Side-chain replacements in a nanobody against a lysozyme inhibitor domain protein

The target is a C-type lysozyme inhibitor domain-containing protein from Sphingomonadaceae.

Target sequence: MASTTVTLTGCGQDTGTDGAENTIVENVQVTLPPSIKASHPYRCEDNSVVTIDFLSDDVTINLRSEGTISQLKAPAPGEAFTDGKHTVAGDEAAIELTRPGKKPQTCKM

Starting nanobody, numbered sequentially: QLQLVESGGGLVQAGGSMRLSCAASRNSDYGVFGWHRQAPGKQRELVAKIGFFTRDGADSVKGRFTISRDNTKNTVYLQMNSLKVEDTAVYYCAADEFRPHLAYWGQGTQVTVSS

A model of the two together, with the target as the first chain:
Amino acid sequence: MASTTVTLTGCGQDTGTDGAENTIVENVQVTLPPSIKASHPYRCEDNSVVTIDFLSDDVTINLRSEGTISQLKAPAPGEAFTDGKHTVAGDEAAIELTRPGKKPQTCKM
Amino acid sequence: QLQLVESGGGLVQAGGSMRLSCAASRNSDYGVFGWHRQAPGKQRELVAKIGFFTRDGADSVKGRFTISRDNTKNTVYLQMNSLKVEDTAVYYCAADEFRPHLAYWGQGTQVTVSS
């Protein structure tokens, strides 16, 4: 005699929806800090070399000059970059560079 | 290679506004992006351009059109305000990269300004 017993233990374990179904994870938009997307040397008229790091926000560059790194900003893409002491403007292939103690000069890629 | 896809064109009444978008398939590290237009029977003309250190626009659109870029979407925009019937044209996005120095063009989007 084979007895098949089907036990409908109905209660199952409620899985633990442990009560916080509505713990809202706000979808906080995280702004990543800008990263360097490219870096290029420029040769200036006085034969010095400066290097510009182009940041991913399009309004920040690092100017590497004379062993020093200066971060320059522009108010918007396509405008001159400055930190109040240095200025970089002009064309991506031929910048106009102003540095303390030097006359403005053109630096070419 | 760089792929450029324009969108946002269509029909607009004179005096209205429209924004064109140019989606790039990658960031261009040194690229200058431009909007050009070609009206029927006319030569293609530069409308506006933007790069890292450069922003400029044609005299015929100054004060009405603004070029911008969104660094998070690889997208360049042309905001067109106070549109005139004379602005009717196919608008093309273009890019010029310095390494190598190659020109890239989108397929164009029609802008029609009705009176």
């Amino acid at each position: 005699m084979a007895s098949t017993t089907v036990t409908l233990t109905g209660c199952g374990q409620d899985t633990g929806t442990d009560g916080a179904e509505n713990t809202i994870v706000e979808n906080v938009q995280v702004t990543l800090p800008p990263s360097i997307k490219a870096s290029h040397p420029y040769r200036c008229e006085d034969n010095s070399v400066v290097t510009i790091d182009f940041l991913s926000d399009d309004v920040t560059i690092n100017l590497r000059s004379e062993g020093t790194i200066s971060q320059l900003k522009a108010p918007a893409p396509g405008e001159a970059f400055t930190d109040g002491k240095h200025t970089v403007a002009g064309d991506e292939a031929a910048i106009e560079l102003t540095r303390p103690g030097k006359k403005p000069q053109t630096c070419k890629m | 290679q760089l792929q450029l896809v324009e969108s946002g064109g269509g029909l607009v009444q004179a005096g209205g506004s429209m924004r064109l978008s140019c989606a790039a398939s990658r960031n261009s590290d040194y690229g200058v992006f431009g909007w050009h237009r070609q009206a029927p029977g006319k030569q293609r003309e530069l409308v506006a351009k933007i790069g890292f250190f450069t922003r400029d626009g044609a005299d015929s659109v100054k004060g009405r059109f603004t070029i911008s870029r969104d660094n998070t979407k690889n997208t360049v925009y042309l905001q067109m305000n106070s549109l005139k019937v004379e602005d009717t044209a196919v608008y093309y996005c273009a890019a010029d990269e310095f390494r190598p120095h190659l020109a890239y063009w989108g397929q164009g989007t029609q802008v029609t300004v009705s009176s």

All structures and outcomes here are computed rather than measured, with each change judged by how a model rates the predicted interface.

The first step changes the binder's glycine 51 to histidine in CDR2, the second binding loop, where the glycine forms a backbone hydrogen bond with target Gly78. By the model, the variant is far less likely to bind, and it has no reliable placement on the target. The loop may need the small size or backbone freedom of glycine.

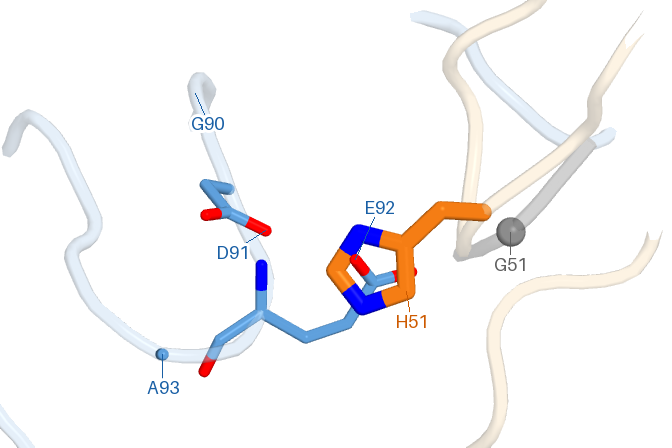
Glycine 51 (gray) to histidine (orange), overlaid on the earlier pose, with target Gly90, Asp91, Glu92 and Ala93 in blue. The close-ups each come from a single predicted structure, whose polar contacts are dashed; a bond that most other predictions lack is treated as absent in the text.

The next step pairs glycine 51 to alanine with phenylalanine 52 to leucine. Binder Phe52 lies against target Lys37, Phe54, Asp58, Ile61 and Phe81, and its backbone bonds to Gly78 and Glu92. The pair underperforms the starting design in silico. No dependable complex emerges, and the cause could be the added methyl group, the lost ring or both.

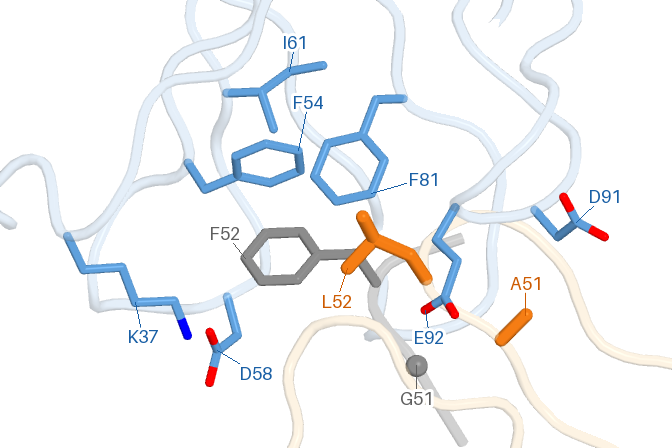
Glycine 51 to alanine and phenylalanine 52 to leucine, with target Phe54, Ile61, Phe81 and Glu92.

Changing phenylalanine 52 to methionine, by itself, offers the same largely hydrophobic patch a flexible chain. The replacement is expected to hurt. Its contacts are uncertain, but the result suggests that hydrophobicity is not enough, and that a flat ring fits better against target Phe54 and Phe81.

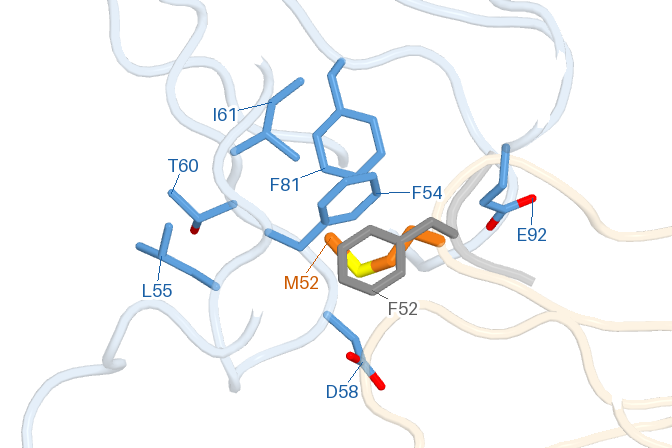
Phenylalanine 52 to methionine, with target Phe54, Asp58, Ile61 and Phe81.

Farther along CDR2, a step changes arginine 55 to tryptophan, replacing a side chain that donates a hydrogen bond to the backbone of target Pro77. This is computed to be unfavorable. The model settles on no clear arrangement; plausibly the rigid indole cannot reach where the long arginine does.

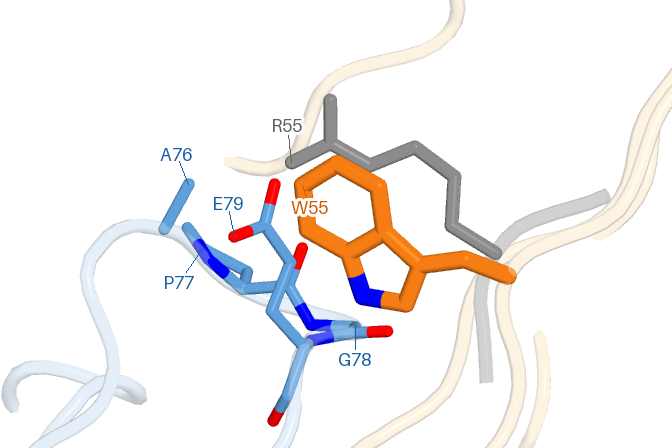
Arginine 55 to tryptophan, overlaid on the earlier pose, with target Ala76 through Glu79.

Another replacement there, arginine 55 to phenylalanine, exchanges the partner of target Pro77 for a plain ring. It also underperforms in silico and yields no trustworthy structure. Both results fit a need for a flexible hydrogen-bond donor beside this target loop. The starting design remains the current lead.

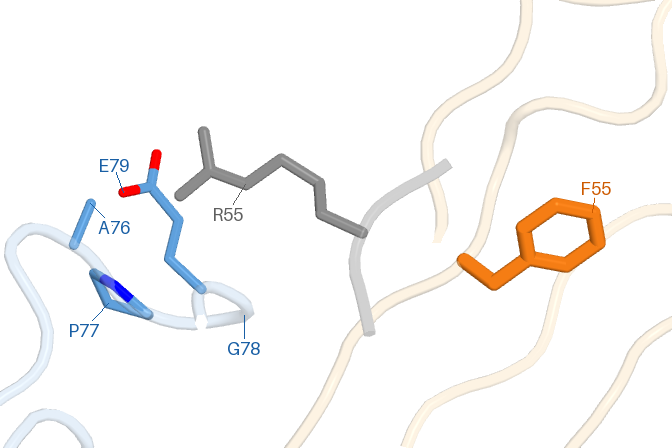
Arginine 55 to phenylalanine, with target Ala76 through Glu79.

In CDR1, one step combines aspartate 29 to tryptophan with tyrosine 30 to isoleucine. The aspartate only grazes target Lys37 and Ala38, while the tyrosine rests on target His40, Phe54 and Met109. The variant is far more likely to bind, by the model, and becomes the current lead with both replacements. Trp29 sits against target Ala38, Ile30 makes no lasting contact, and binder Asn27 gains a hydrogen bond to target Lys37. The broad indole may cover surface that aspartate could not, though neither replacement can be credited separately.

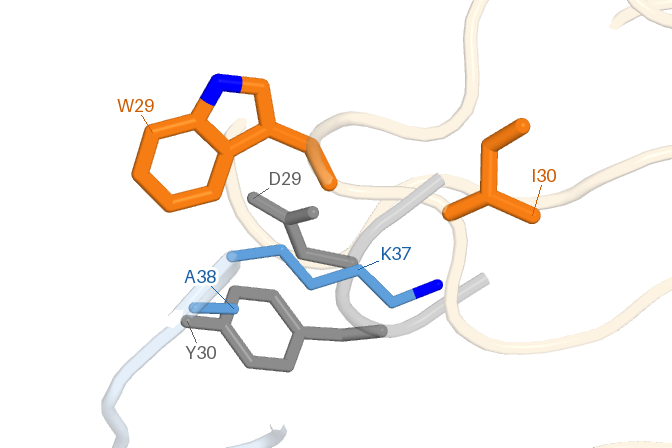
Aspartate 29 to tryptophan and tyrosine 30 to isoleucine, with the earlier binder overlaid on the new pose beside target Lys37 and Ala38.

Back in CDR2, the next step changes phenylalanine 53 to arginine. In the current lead this ring nestles among target Ile52, Phe54, Ile61, Phe81, Val88 and Ile95, and also touches Asp91 and Glu92. The replacement is computed to be highly unfavorable, and the binder cannot be placed with confidence. Burying a charge among hydrophobic residues probably costs more than the nearby acids repay.

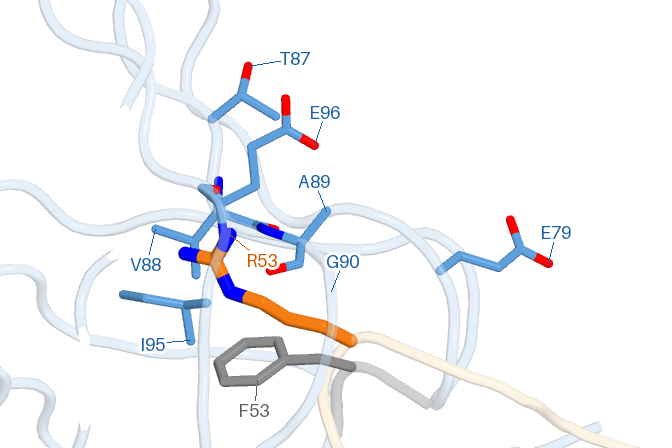
Phenylalanine 53 to arginine, overlaid on the earlier pose, with target Glu79, Val88 and Ile95.

Changing phenylalanine 53 to serine presents that same hydrophobic pocket with a small, neutral, polar group. This is expected to hurt badly. There is no firm structure to inspect, but serine would presumably leave empty most of the space the ring fills.

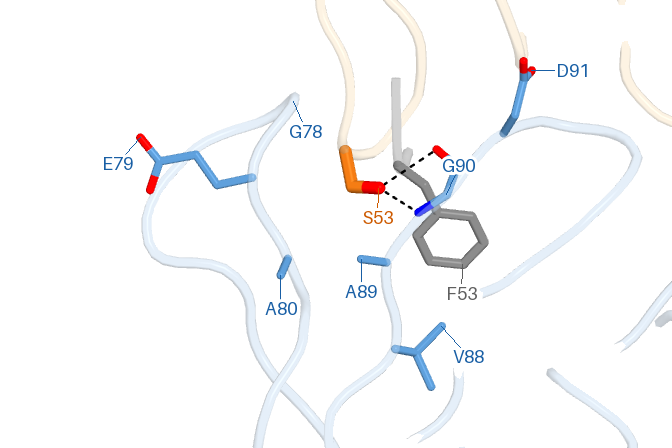
Phenylalanine 53 to serine, with target Ala80, Val88, Ala89 and Gly90.

The following step changes the binder's threonine 54 to lysine, removing a hydroxyl that hydrogen-bonds to target Glu92. The variant outperforms the current lead in silico and takes its place. Lys54 lies against target Gly90 and forms a backbone hydrogen bond with Gly78. Binder Arg55 gains a salt bridge to target Glu79, while binder Ile50 and Phe52 now press on target Gly78 and Glu92, respectively. In exchange, binder Val32 leaves target Glu92, and Phe53 leaves target Ile61 and Asp91. The gain may come from this reseating of the loop. A positive charge may also suit the acidic surroundings, although the lysine itself shows no salt bridge.

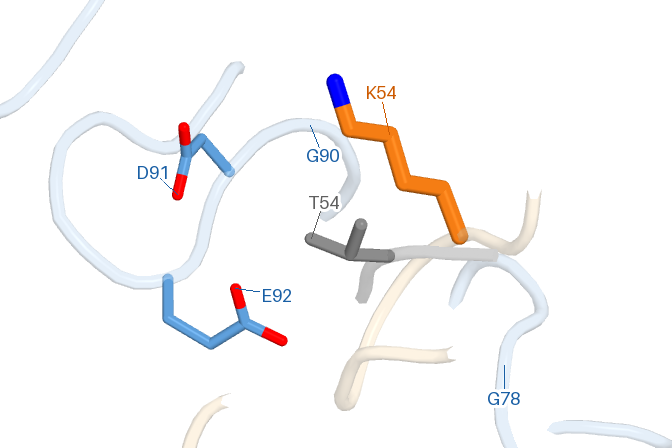
Threonine 54 to lysine, with target Gly78, Gly90, Asp91 and Glu92.

Next comes phenylalanine 53 to lysine. The ring now contacts target Phe54, Phe81, Val88, Ala89, Gly90, Glu92 and Ile95. By the model, this variant is much less likely to bind, and its position is unresolved. As with arginine, the likely difficulty is a charged group in a site suited to a nonpolar ring, even though lysine is accepted one residue away.

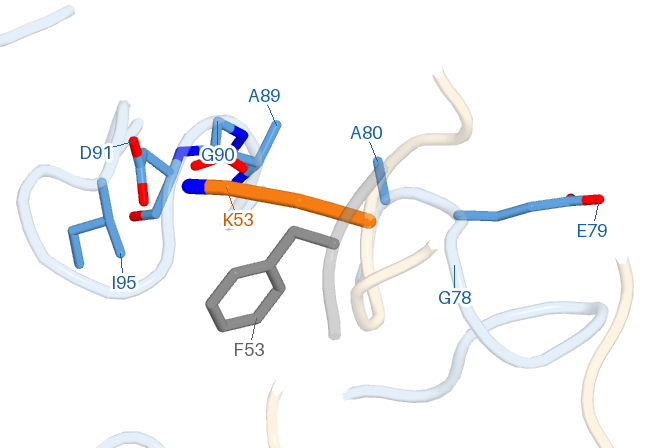
Phenylalanine 53 to lysine, overlaid on the earlier pose, with target Glu79, Ala89, Gly90 and Ile95.

At the start of CDR2, a step changes isoleucine 50 to histidine. The isoleucine leans on target Gly78. The replacement is computed to be strongly unfavorable and gives no reliable complex. A polar ring may fit this close approach to the target backbone less well than an aliphatic chain.

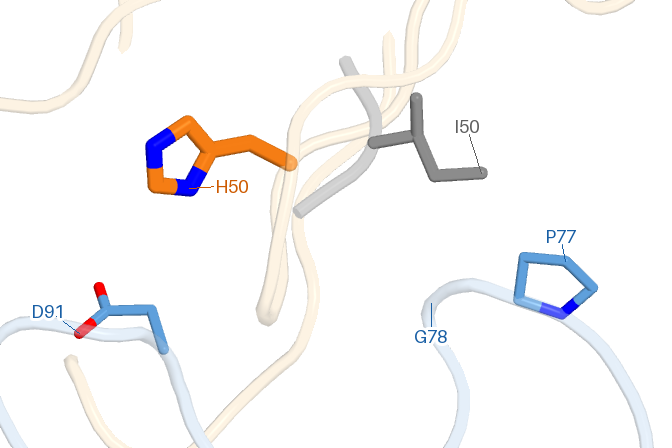
Isoleucine 50 to histidine, with target Pro77, Gly78 and Asp91.

A double replacement joins tryptophan 29 to isoleucine with phenylalanine 53 to lysine. In the current lead, Trp29 covers target Ala38 and Phe54, and Phe53 occupies its hydrophobic pocket. The pair underperforms by a wide margin in silico, with no convincing placement. Since Lys53 alone already carries a large predicted penalty, the step says little about position 29.

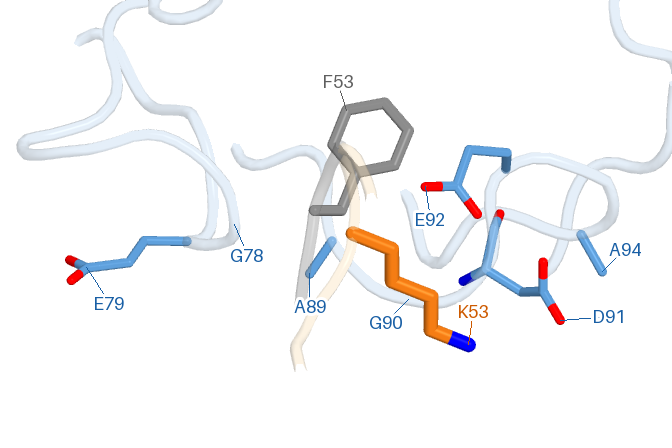
Phenylalanine 53 to lysine from the paired variant, overlaid on the earlier pose, with target Ala89, Gly90 and Glu92.

Changing phenylalanine 53 to valine keeps a nonpolar side chain at the position facing target Phe81, Val88 and Ile95. It is expected to hurt severely. The new contacts cannot be established, but valine is probably too short to fill the pocket, so size and shape appear to matter along with polarity.

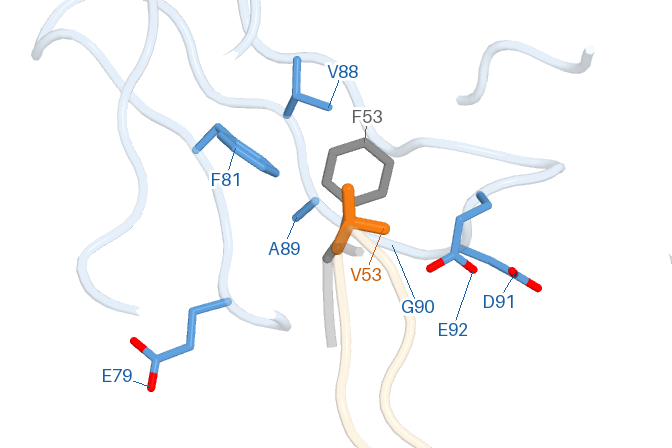
Phenylalanine 53 to valine, with target Phe81, Val88, Ala89 and Glu92.

Another step combines phenylalanine 52 to leucine with phenylalanine 98 to serine in CDR3. Phe52 touches target Phe54, Asp58, Ile61, Phe81 and Glu92, whereas Phe98 has no persistent partner on the target. The combination is far less likely to bind, by the model. Leu52 keeps target Phe54 and Glu92 but loses the others, along with the backbone bond to Gly78, and Ser98 stays out of steady contact. Binder Asn27 loses its hydrogen bonds to target Lys37 and Ser56, and binder Arg99 leaves target His40, although Phe53 picks up target Ala80 and Asp91. Poorer filling at position 52 would agree with the methionine result, but Ser98 may contribute.

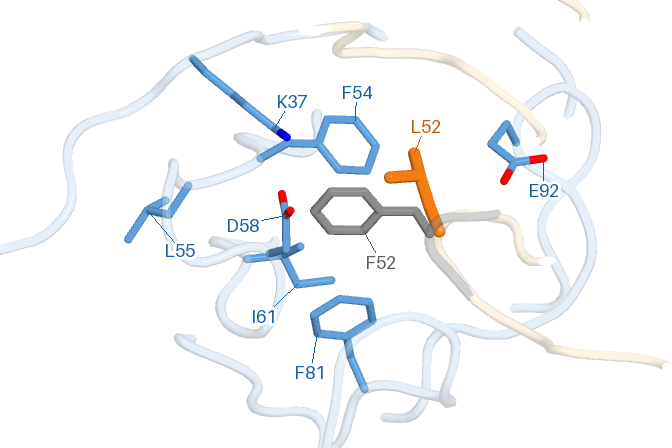
Phenylalanine 52 to leucine, with target Phe54, Asp58, Ile61, Phe81 and Glu92.

Changing phenylalanine 98 to tyrosine adds a hydroxyl to the CDR3 ring that lacks a steady target contact. The replacement is computed to be about neutral and is not carried forward. Tyr98 does reach target Glu92, but an extra contact with a charged loop residue apparently adds little.

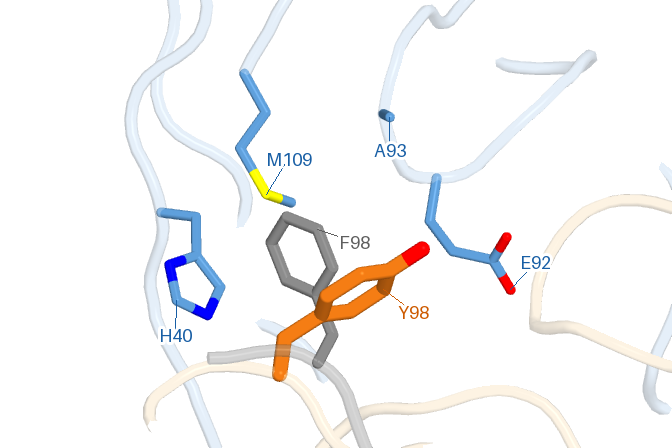
Phenylalanine 98 to tyrosine, with target His40, Glu92, Ala93 and Met109.

The step from phenylalanine 53 to glycine removes the whole side chain that meets target Phe54, Phe81, Val88 and Ile95. The variant greatly underperforms the current lead in silico. The binder shifts: Gly53 forms a backbone bond with target Gly78, Phe52 moves against target Gly78 and Val88, and Ile30 meets target Lys37. Meanwhile, Asn27 loses its hydrogen bonds and Trp29 leaves target Ala38. The Phe53 ring thus seems both to fill the pocket and to hold the binder in an orientation that lets CDR1 engage.

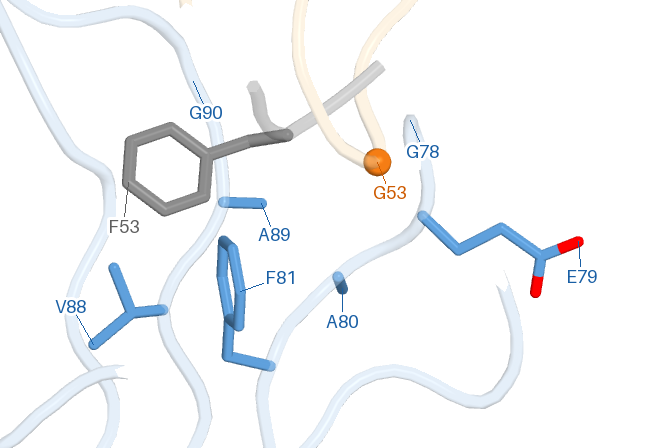
Phenylalanine 53 to glycine, with target Gly78, Phe81, Val88 and Gly90.

The best design overall carries aspartate 29 to tryptophan, tyrosine 30 to isoleucine and threonine 54 to lysine. By the model, it is far more likely to bind than the starting design, and its interface is predicted with confidence.

Final sequence: QLQLVESGGGLVQAGGSMRLSCAASRNSWIGVFGWHRQAPGKQRELVAKIGFFKRDGADSVKGRFTISRDNTKNTVYLQMNSLKVEDTAVYYCAADEFRPHLAYWGQGTQVTVSS

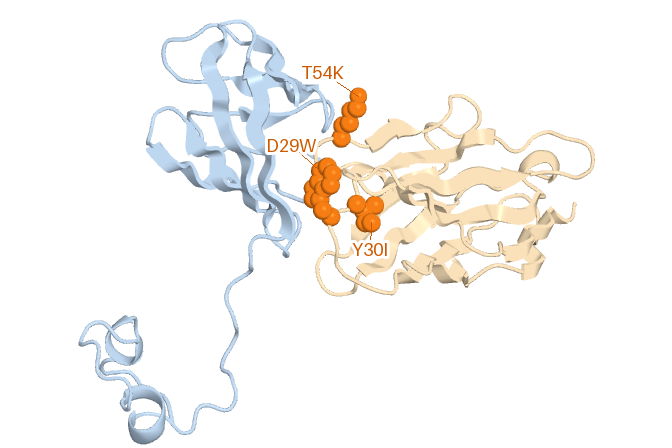
The whole final complex, with the target in pale blue, the binder in pale orange and the side chains that differ from the start as orange spheres.

Against this target, the predictions favor an interface centered on the binder's Phe52 and Phe53, whose rings share a hydrophobic site formed by target Phe54, Ile61, Phe81, Val88 and Ile95. Around them, they favor an aliphatic isoleucine at binder position 50, glycine at 51, and long, positively charged side chains at 54 and 55, with Arg55 engaging target Pro77 and Glu79. In CDR1 they favor Trp29 together with Ile30, with the indole on target Ala38 and Phe54 and binder Asn27 bonding to target Lys37 and Ser56. The binder's framework adds Arg69 and Asn71 against target Asp58 and Asp57, respectively, and its Arg99 meets target His40, though no step tests these residues.

The predictions disfavor charged, small or short branched side chains at binder position 53, nonaromatic substitutes at 52, histidine at 50 or 51, and aromatic rings at 55. Position 98 accepts phenylalanine or tyrosine about equally. In the modelled complexes, positive charge suits the acidic rim of the site, provided that large nonpolar rings still fill its center.